The target was a Streptomyces sigma-70 family RNA polymerase sigma factor, possibly one domain of it: MPSALRAAVGTEPHAPVRPKTGEATITVVLPADFTAFCQLHHDVYQHYARHLVADPTTAILAVQHALGDIVASWTEALAGHHARAIAWQTLTRHVHRAAHHPRCNNVSTPAAALFHLAPTEQADTALLHHVLGLDITTTADTLGIEPATATSRLHAFGRHLNHPTAAALRTCWAAVVSPHTHTQTPHNGHPIPAPTVDATPGTPHHT

The starting design was a 70-residue minibinder: RILYIRREDGFLFVKVINDDGEELMILAVSSFDKLKKMLKQYINGNKYNVSKELFSDDERRRLLKLFRSR

Predicted starting complex, target first:
């Protein structure tokens, strides 16, 4: 809902942006594919960063730095035919560095802790697909890999979770996927346990 | 697109403004050389205002040379 927040601020007419002292204004034509890339991926990048970085301001800044590096190398990345993979690598470098920033005091979120317990490729793919809710095709596009590779990583992650010696990984993953609202909403007074289908005829009660 | 560039804490922040004056995104660029590399690829206009307070005389000269070569 970033557009809703901006729209709320923008209910008043937007004045043209005027340069302040120490600012510059330059007219450019950004590549349409870079602009489309940002429009498609910005929210996913922000959600990924906010899962890993405890401080929200630090998470936002990490994404801004990643996009700055991506745009600066965009033409070169396109020439190599791996622009999406390079962009993902750039994002994760900035986000993981930010997770160790002094403002975060190196406090591991459950998502950040996952990367000490599972291979990075498996953790990234599982986070995008299972936590952020991206389908396989979108997950693969975000990572810059083939859908079959994304599927293979998810299967490998599942096998790792089921390994008898992976109790720490299972505990961490349970914390990552657990919505705090189910255990932290005493205000509304009725957490929803495993779905029962008898009293509320809402959407499909067992699918 | 219009880039609105400012310098803060050693980084160059680039606000990307659409034709309606709305902010589309904010990028952060870690150095002047990276900014120049970005602009070299994408600059396609004659409209620019390069503040003396933002850039050194050498940086301004290098940017103006870039703009004129387009």
């Amino acid at each position: 809902m970033p557009s809703a927040l901006r729209a709320a601020v923008g209910t008043e007419p937007h004045a043209p942006v005027r340069p302040k002292t120490g600012e510059a204004t330059i007219t450019v034509v950004l590549p349409a594919d870079f602009t489309a890339f940002c429009q498609l991926h910005h929210d996913v990048y922000q959600h990924y960063a906010r899962h890993l970085v405890a401080d929200p301001t630090t998470a936002i800044l990490a994404v801004q730095h990643a996009l700055g590096d991506i745009v600066a190398s965009w033409t070169e990345a396109l020439a190599g035919h791996h622009a999406r993979a390079i962009a993902w690598q750039t994002l994760t470098r900035h986000v993981h560095r930010a997770a160790h920033h002094p403002r975060c005091n190196n406090v591991s979120t459950p998502a950040a802790a996952l990367f000490h317990l599972a291979p990075t490729e498996q953790a990234d793919t599982a986070l995008l697909h299972h936590v952020l809710g991206l389908d396989i095709t979108t997950t693969a596009d975000t990572l810059g890999i083939e859908p079959a590779t994304a599927t293979s990583r998810l299967h490998a992650f599942g096998r790792h979770l089921n390994h008898p010696t992976a109790a720490a990984l299972r505990t961490c993953w349970a914390a990552v996927v657990s919505p705090h609202t189910h255990t932290q909403t005493p205000h509304n007074g009725h957490p929803i346990p495993a779905p029962t289908v008898d009293a509320t005829p809402g959407t499909p009660h067992h699918t | 697109r219009i880039l609105y560039i400012r310098r803060e804490d050693g980084f160059l922040f680039v606000k990307v403004i659409n034709d309606d004056g709305e902010e589309l995104m904010i990028l952060a660029v870690s150095s002047f050389d990276k900014l120049k590399k970005m602009l070299k690829q994408y600059i396609n206009g004659n409209k620019y205002n390069v503040s003396k307070e933002l850039f050194s005389d050498d940086e301004r000269r290098r940017l103006l040379k870039l703009f004129r070569s387009r």

The site combined a target strand (A24 to V28), its flanking loops and nearby helices. Binder strands 1 and 4 paired with the target strand through backbone hydrogen bonds, while several hydrophobic binder side chains gathered around target I26. Binder strands 2 and 3 and helix 1 covered the helical surface from target L61 to T75. All structures and binding outcomes here were computed, and would need to be confirmed by experiment.

## Trial 1

The substitutions R6->K and L27->E made the design far less likely to bind, by the model. Binder L27, in strand 3, had rested against target L67, whereas R6, in strand 1, had no steady partner. The variant could not be placed reliably on the target. A carboxylate facing a hydrophobic patch was the likelier cause, although neither change was tested alone.

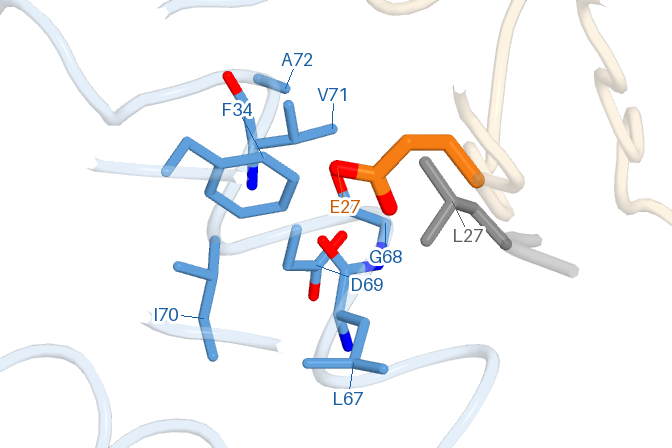
L27->E near target L67, G68 and V71, with the variant laid onto the parent's pose, the old side chain gray, the new one orange and target residues blue. In every panel, a dashed line is a polar contact in that particular model; only those that persist from model to model count as bonds in the text.

## Trial 2

S51->N left the predicted likelihood of binding about the same. The binder's loop serine had only grazed target G22 to A24, and the longer asparagine formed a hydrogen bond to the backbone of target E23. Such a bond may gain little when it replaces bonds to water. The starting design remained the parent sequence.

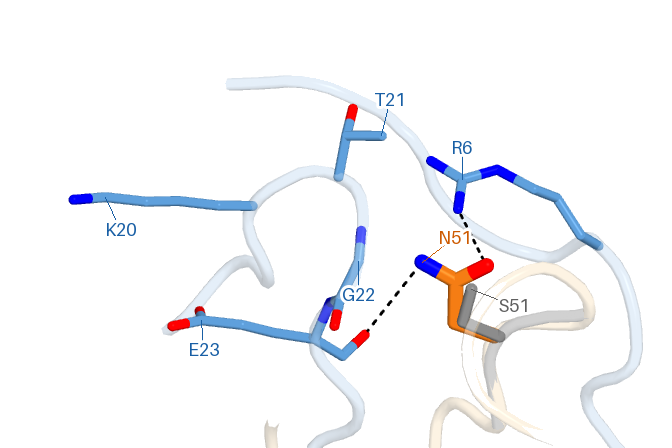
S51->N beside target K20 to E23, with the old binder laid onto the new pose.

## Trial 3

With Y42->H, N44->R and F67->Y, the model rated binding less likely. Binder Y42, in helix 1, had lain against target L30, P31 and V71 and hydrogen-bonded to the V71 backbone. Binder loop residue N44 had touched target V29, and F67, in helix 2, had met target I26. No dependable complex emerged. Greater polarity at two hydrophobic contacts was a plausible cost, but the arginine could also have contributed.

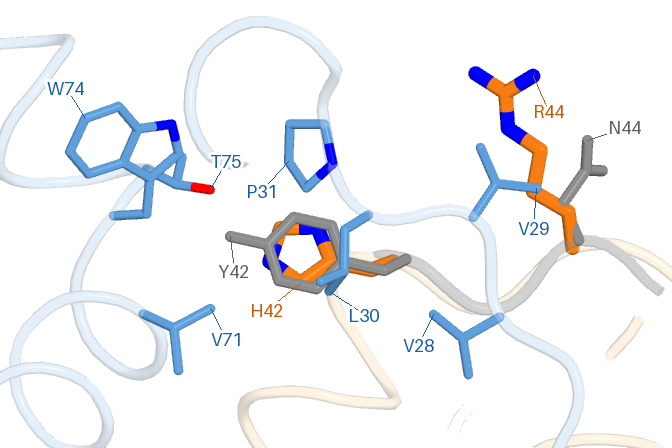
Y42->H and N44->R near target V29, L30, P31 and V71.

## Trial 4

A variant carrying R6->V, L27->I and K47->R was also predicted to be less likely to bind. Binder V6 reached target E23, and I27 kept the contact with target L67 while adding G68. In strand 4, however, R47 lacked the backbone hydrogen bond that K47 had made with target T27, and binder Q41 lost a hydrogen bond to target T75. These losses may have outweighed the added packing.

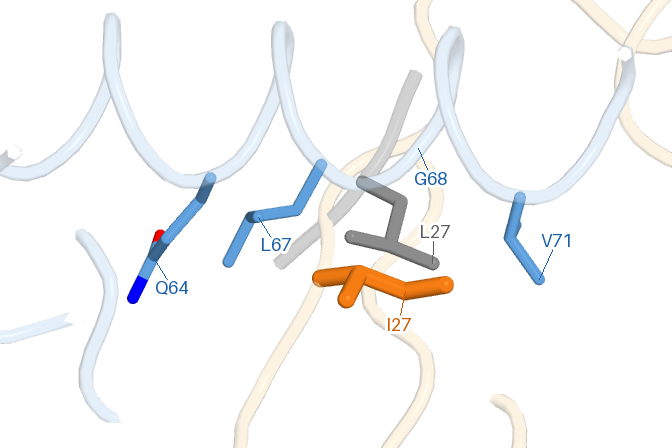
L27->I among target Q64, L67, G68 and V71.

## Trial 5

G45->K and E53->D together lowered the modelled likelihood of binding. Both lay in binder loops. Position 45 had no steady target contact before or after, and the shorter D53 only brushed target T21, on which E53 had rested. Binder N44 meanwhile gained a backbone hydrogen bond with target T27, so the contacts did not clearly explain the decline.

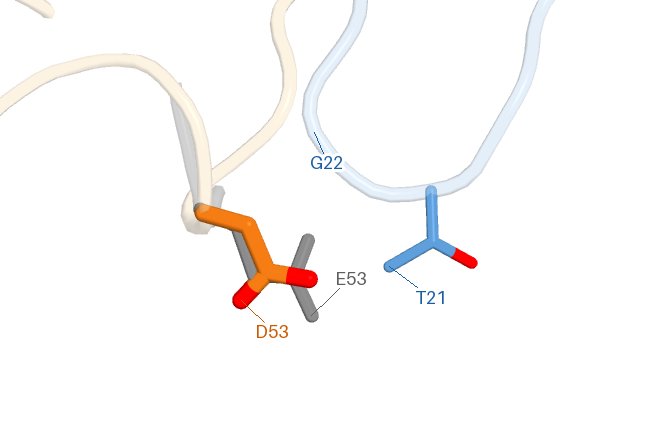
E53->D beside target T21 and G22.

## Trial 6

The model judged a design with K34->L and F67->D far less likely to bind. Leucine could not replace the salt bridge from binder K34, in helix 1, to target D69, and aspartate put a charge where binder F67 had met the hydrophobic target I26. The variant's placement was uncertain, and either substitution could have been responsible.

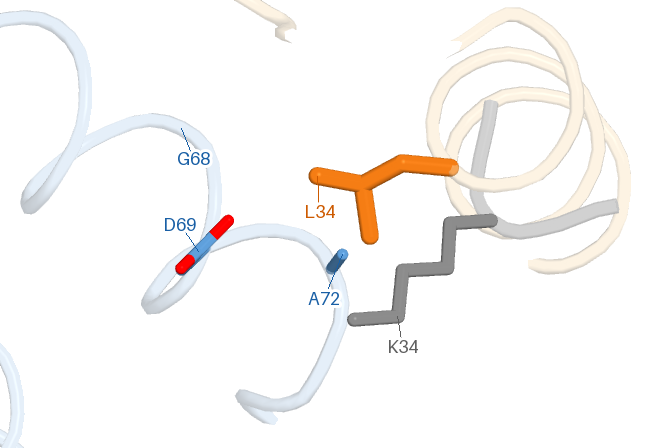
K34->L near target G68, D69 and A72.

## Trial 7

R1->M made the design far more likely to bind, by the model. At the start of binder strand 1, arginine had supplied only a backbone hydrogen bond with target V28. Methionine kept that bond and settled against target L30 and T35, suggesting that a flexible, uncharged side chain suited this largely nonpolar spot. Binder N44 also gained a backbone hydrogen bond with target T27. This variant became the parent sequence.

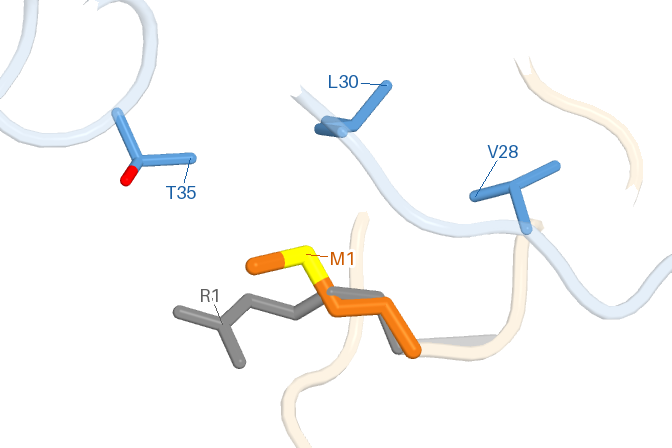
R1->M with target V28, L30 and T35.

## Trial 8

After L39->Y, Y42->L and S51->Y, binding was computed to be far less likely. In the parent sequence, binder L39 of helix 1 touched target I26, binder Y42 nestled among target V28, L30, P31 and V71, and binder S51 hydrogen-bonded to the target G22 backbone. The variant had no reliable pose. Leucine lacked the ring and hydroxyl of Y42, and the new tyrosines may have crowded their sites, but these effects were not separated.

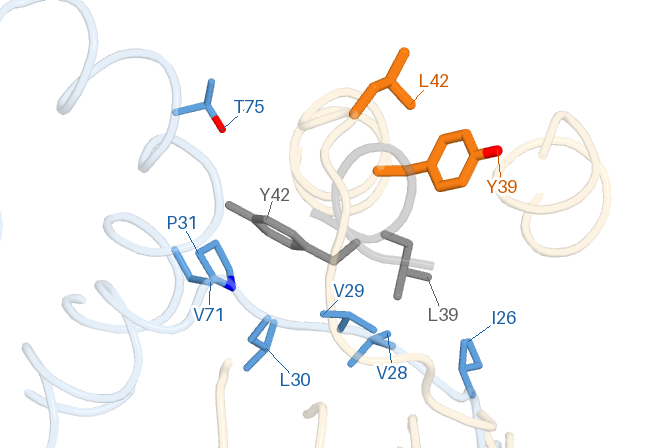
Y42->L and L39->Y near target I26, L30, P31 and V71, with the variant laid onto the parent's pose.

## Trial 9

I2->M, R6->V and N44->H gave a design about as likely to bind as the parent sequence, by the model. In binder strand 1, M2 made firmer contact with target T25, and V6 reached target L5. Binder H44 preserved the asparagine's contacts and added packing against target T27. Binder I5 lost contact with target I26, perhaps offsetting the gains, and the substitutions were not kept.

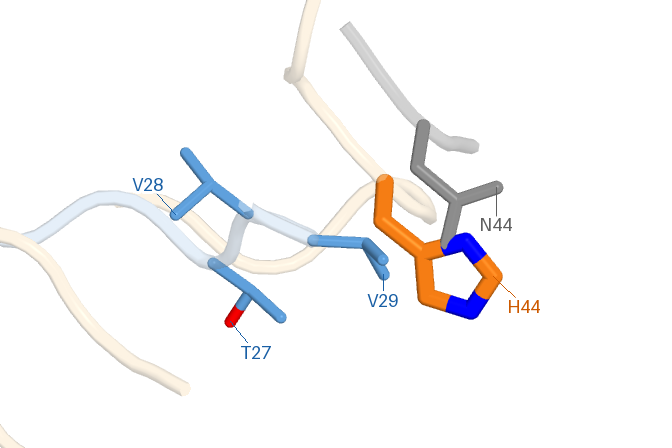
N44->H alongside target T27, V28 and V29.

## Trial 10

The single substitution F55->M left the design far less likely to bind in the prediction. This binder loop residue had only skimmed target A24, yet the variant could not be positioned with confidence. So marginal a contact did not explain the result. The aromatic ring may instead have supported the binder's own fold.

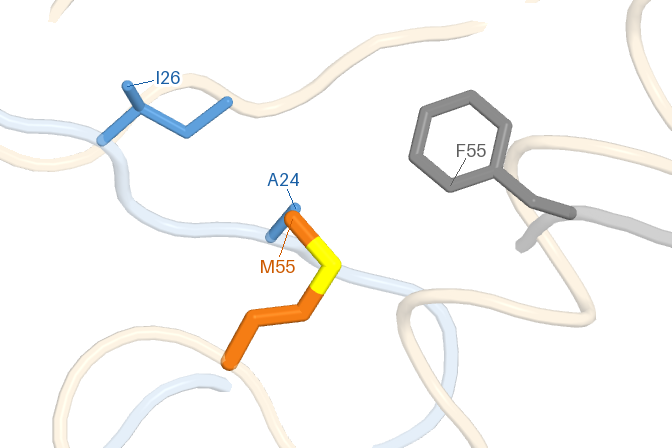
F55->M near target A24 and I26, with the variant laid onto the parent's pose.

## Trial 11

Combining I5->T, F11->L and Y48->I made binding far less likely, according to the model. Binder T5 retained the backbone hydrogen bond with target A24 but, being smaller and more polar, no longer packed against target I26. In strand 2, L11 kept target L61 and lost H65, while I48, in strand 4, still touched target I26. Binder M1 also lost its bond to target V28 and its contact with L30, suggesting that the combination loosened strand 1.

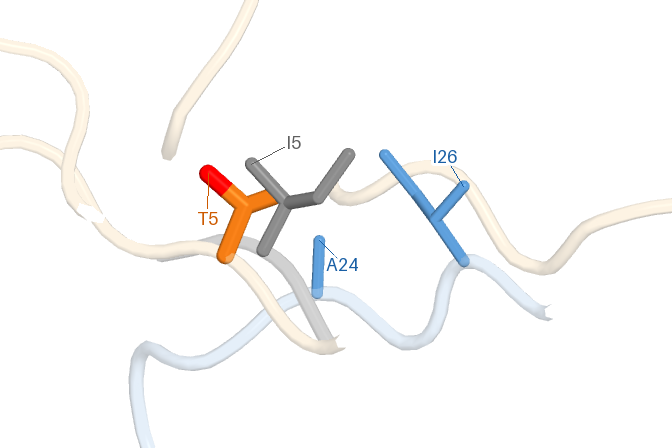
I5->T beside target A24 and I26.

## Trial 12

With F11->I and L54->F, the design was predicted to be more likely to bind. Binder I11 kept target L61 but not H65, and loop residue F54 lay against target G22 and E23 without the leucine's contact to A24. A beta-branched residue may have suited strand 2, and a flat ring can cover the exposed backbone at a glycine. Contacts elsewhere were both gained and lost, leaving the cause unclear. Both substitutions entered the parent sequence.

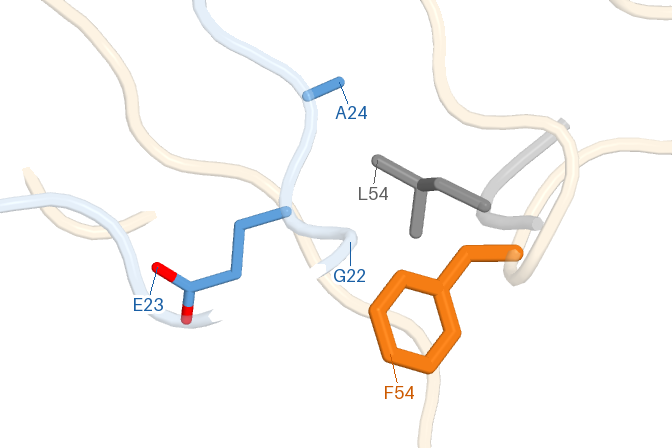
L54->F next to target G22, E23 and A24.

## Trial 13

Y4->L, D20->E and F54->V scarcely altered the modelled likelihood of binding. In strand 1, binder Y4 had touched target V17, R18, P19 and T25 and hydrogen-bonded to the V17 backbone, whereas leucine kept only T25. Binder V54 met target E23 and A24, and loop position 20 stayed off the interface. New packing by binder I5 and F55 may have compensated for the losses. The parent sequence was retained.

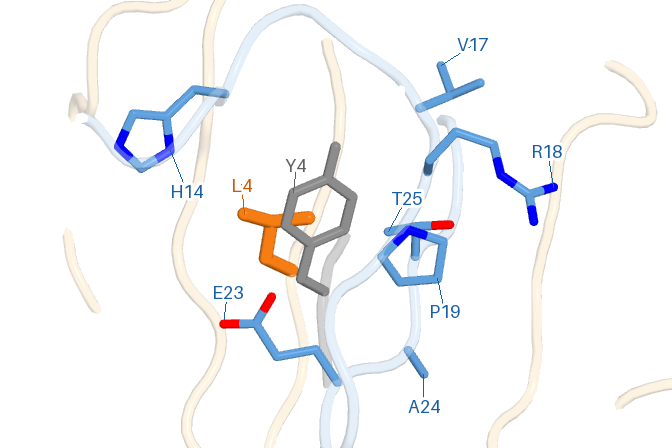
Y4->L near target V17, R18, P19 and T25.

## Trial 14

The pair Y4->K and L64->I made the design less likely to bind, by the model. Binder K4 exchanged the tyrosine's contacts for packing against target E23, and position 64, in helix 2, had no steady target contact in either form. Binder S51 lost its hydrogen bond to target G22. The cost could have come from these interface changes or from a beta-branched residue in the helix.

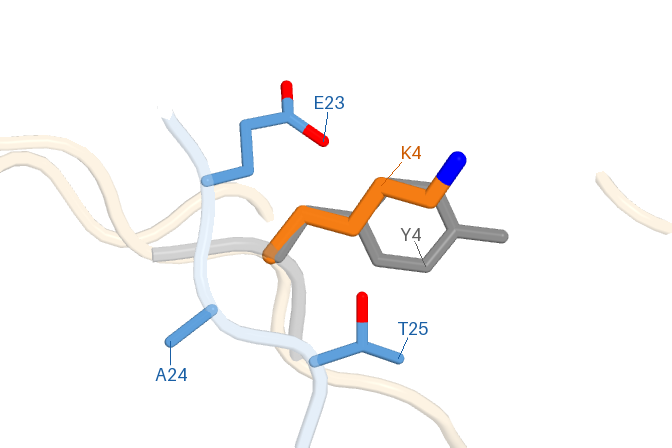
Y4->K beside target E23, A24 and T25, with the old binder laid onto the new pose.

## Trial 15

When Y4->K was combined with V29->Y and V50->L, the model rated binding more likely. Binder K4 again lay against target E23. In strand 3, where V29 had only brushed target H65, Y29 covered target G68 and hydrogen-bonded to its backbone. Binder loop residue L50 reached target I26, whereas valine had merely grazed A24. Given trial 14, the gain plausibly came from Y29, L50 or both, though neither was isolated. All three substitutions were kept.

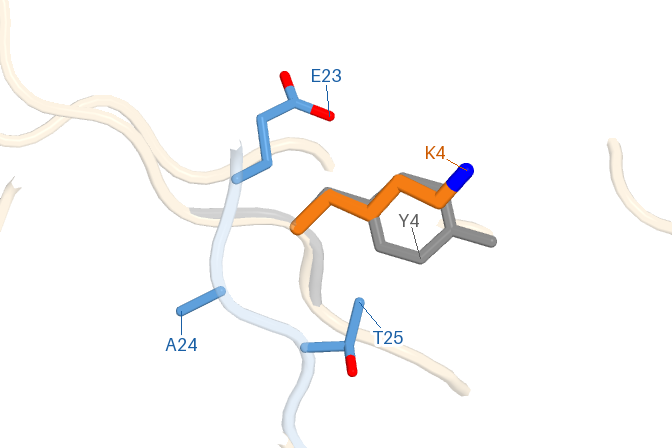
Y4->K near target E23, A24 and T25, with the old binder superimposed on the new pose.

## Final design and target preferences

The best design carried R1->M, Y4->K, F11->I, V29->Y, V50->L and L54->F. By the model, it was far more likely to bind than the starting design, and its interface was predicted with confidence.

Its sequence was: MILKIRREDGILFVKVINDDGEELMILAYSSFDKLKKMLKQYINGNKYNLSKEFFSDDERRRLLKLFRSR

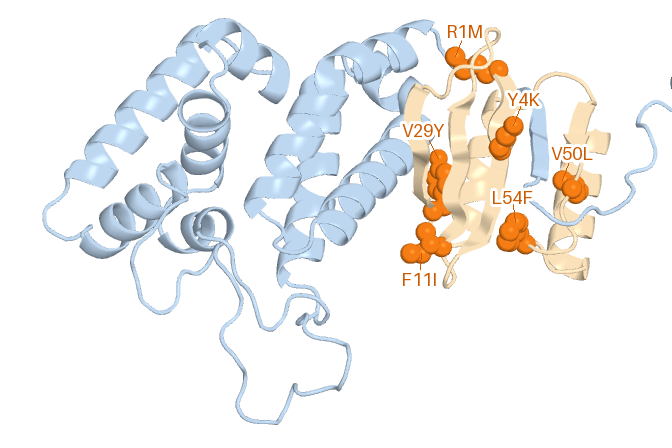
The final complex, with the target pale blue, the binder pale orange and side chains that differ from the start shown as orange spheres.

The predictions favored backbone pairing with target A24 to V28 through binder positions 1, 3, 5, 47 and 49, with hydrophobic side chains at 5, 39, 48, 50 and 67 around target I26. The clearest single gain came from methionine at binder position 1, against target L30 and T35. On the helical surface, the favored design placed hydrophobic I11 and L27 against target L61 and L67, tyrosines at 29 and 42 within bonding reach of the target backbone, and K34 opposite target D69. Binder positions 4 and 54 accepted varied side chains.

The predictions disfavored replacing binder F55 with methionine, despite its slight contact. On the weaker evidence of combined substitutions, they also argued against acidic residues at binder positions 27 and 67, a polar residue at 5, and the loss of Y42 or K34.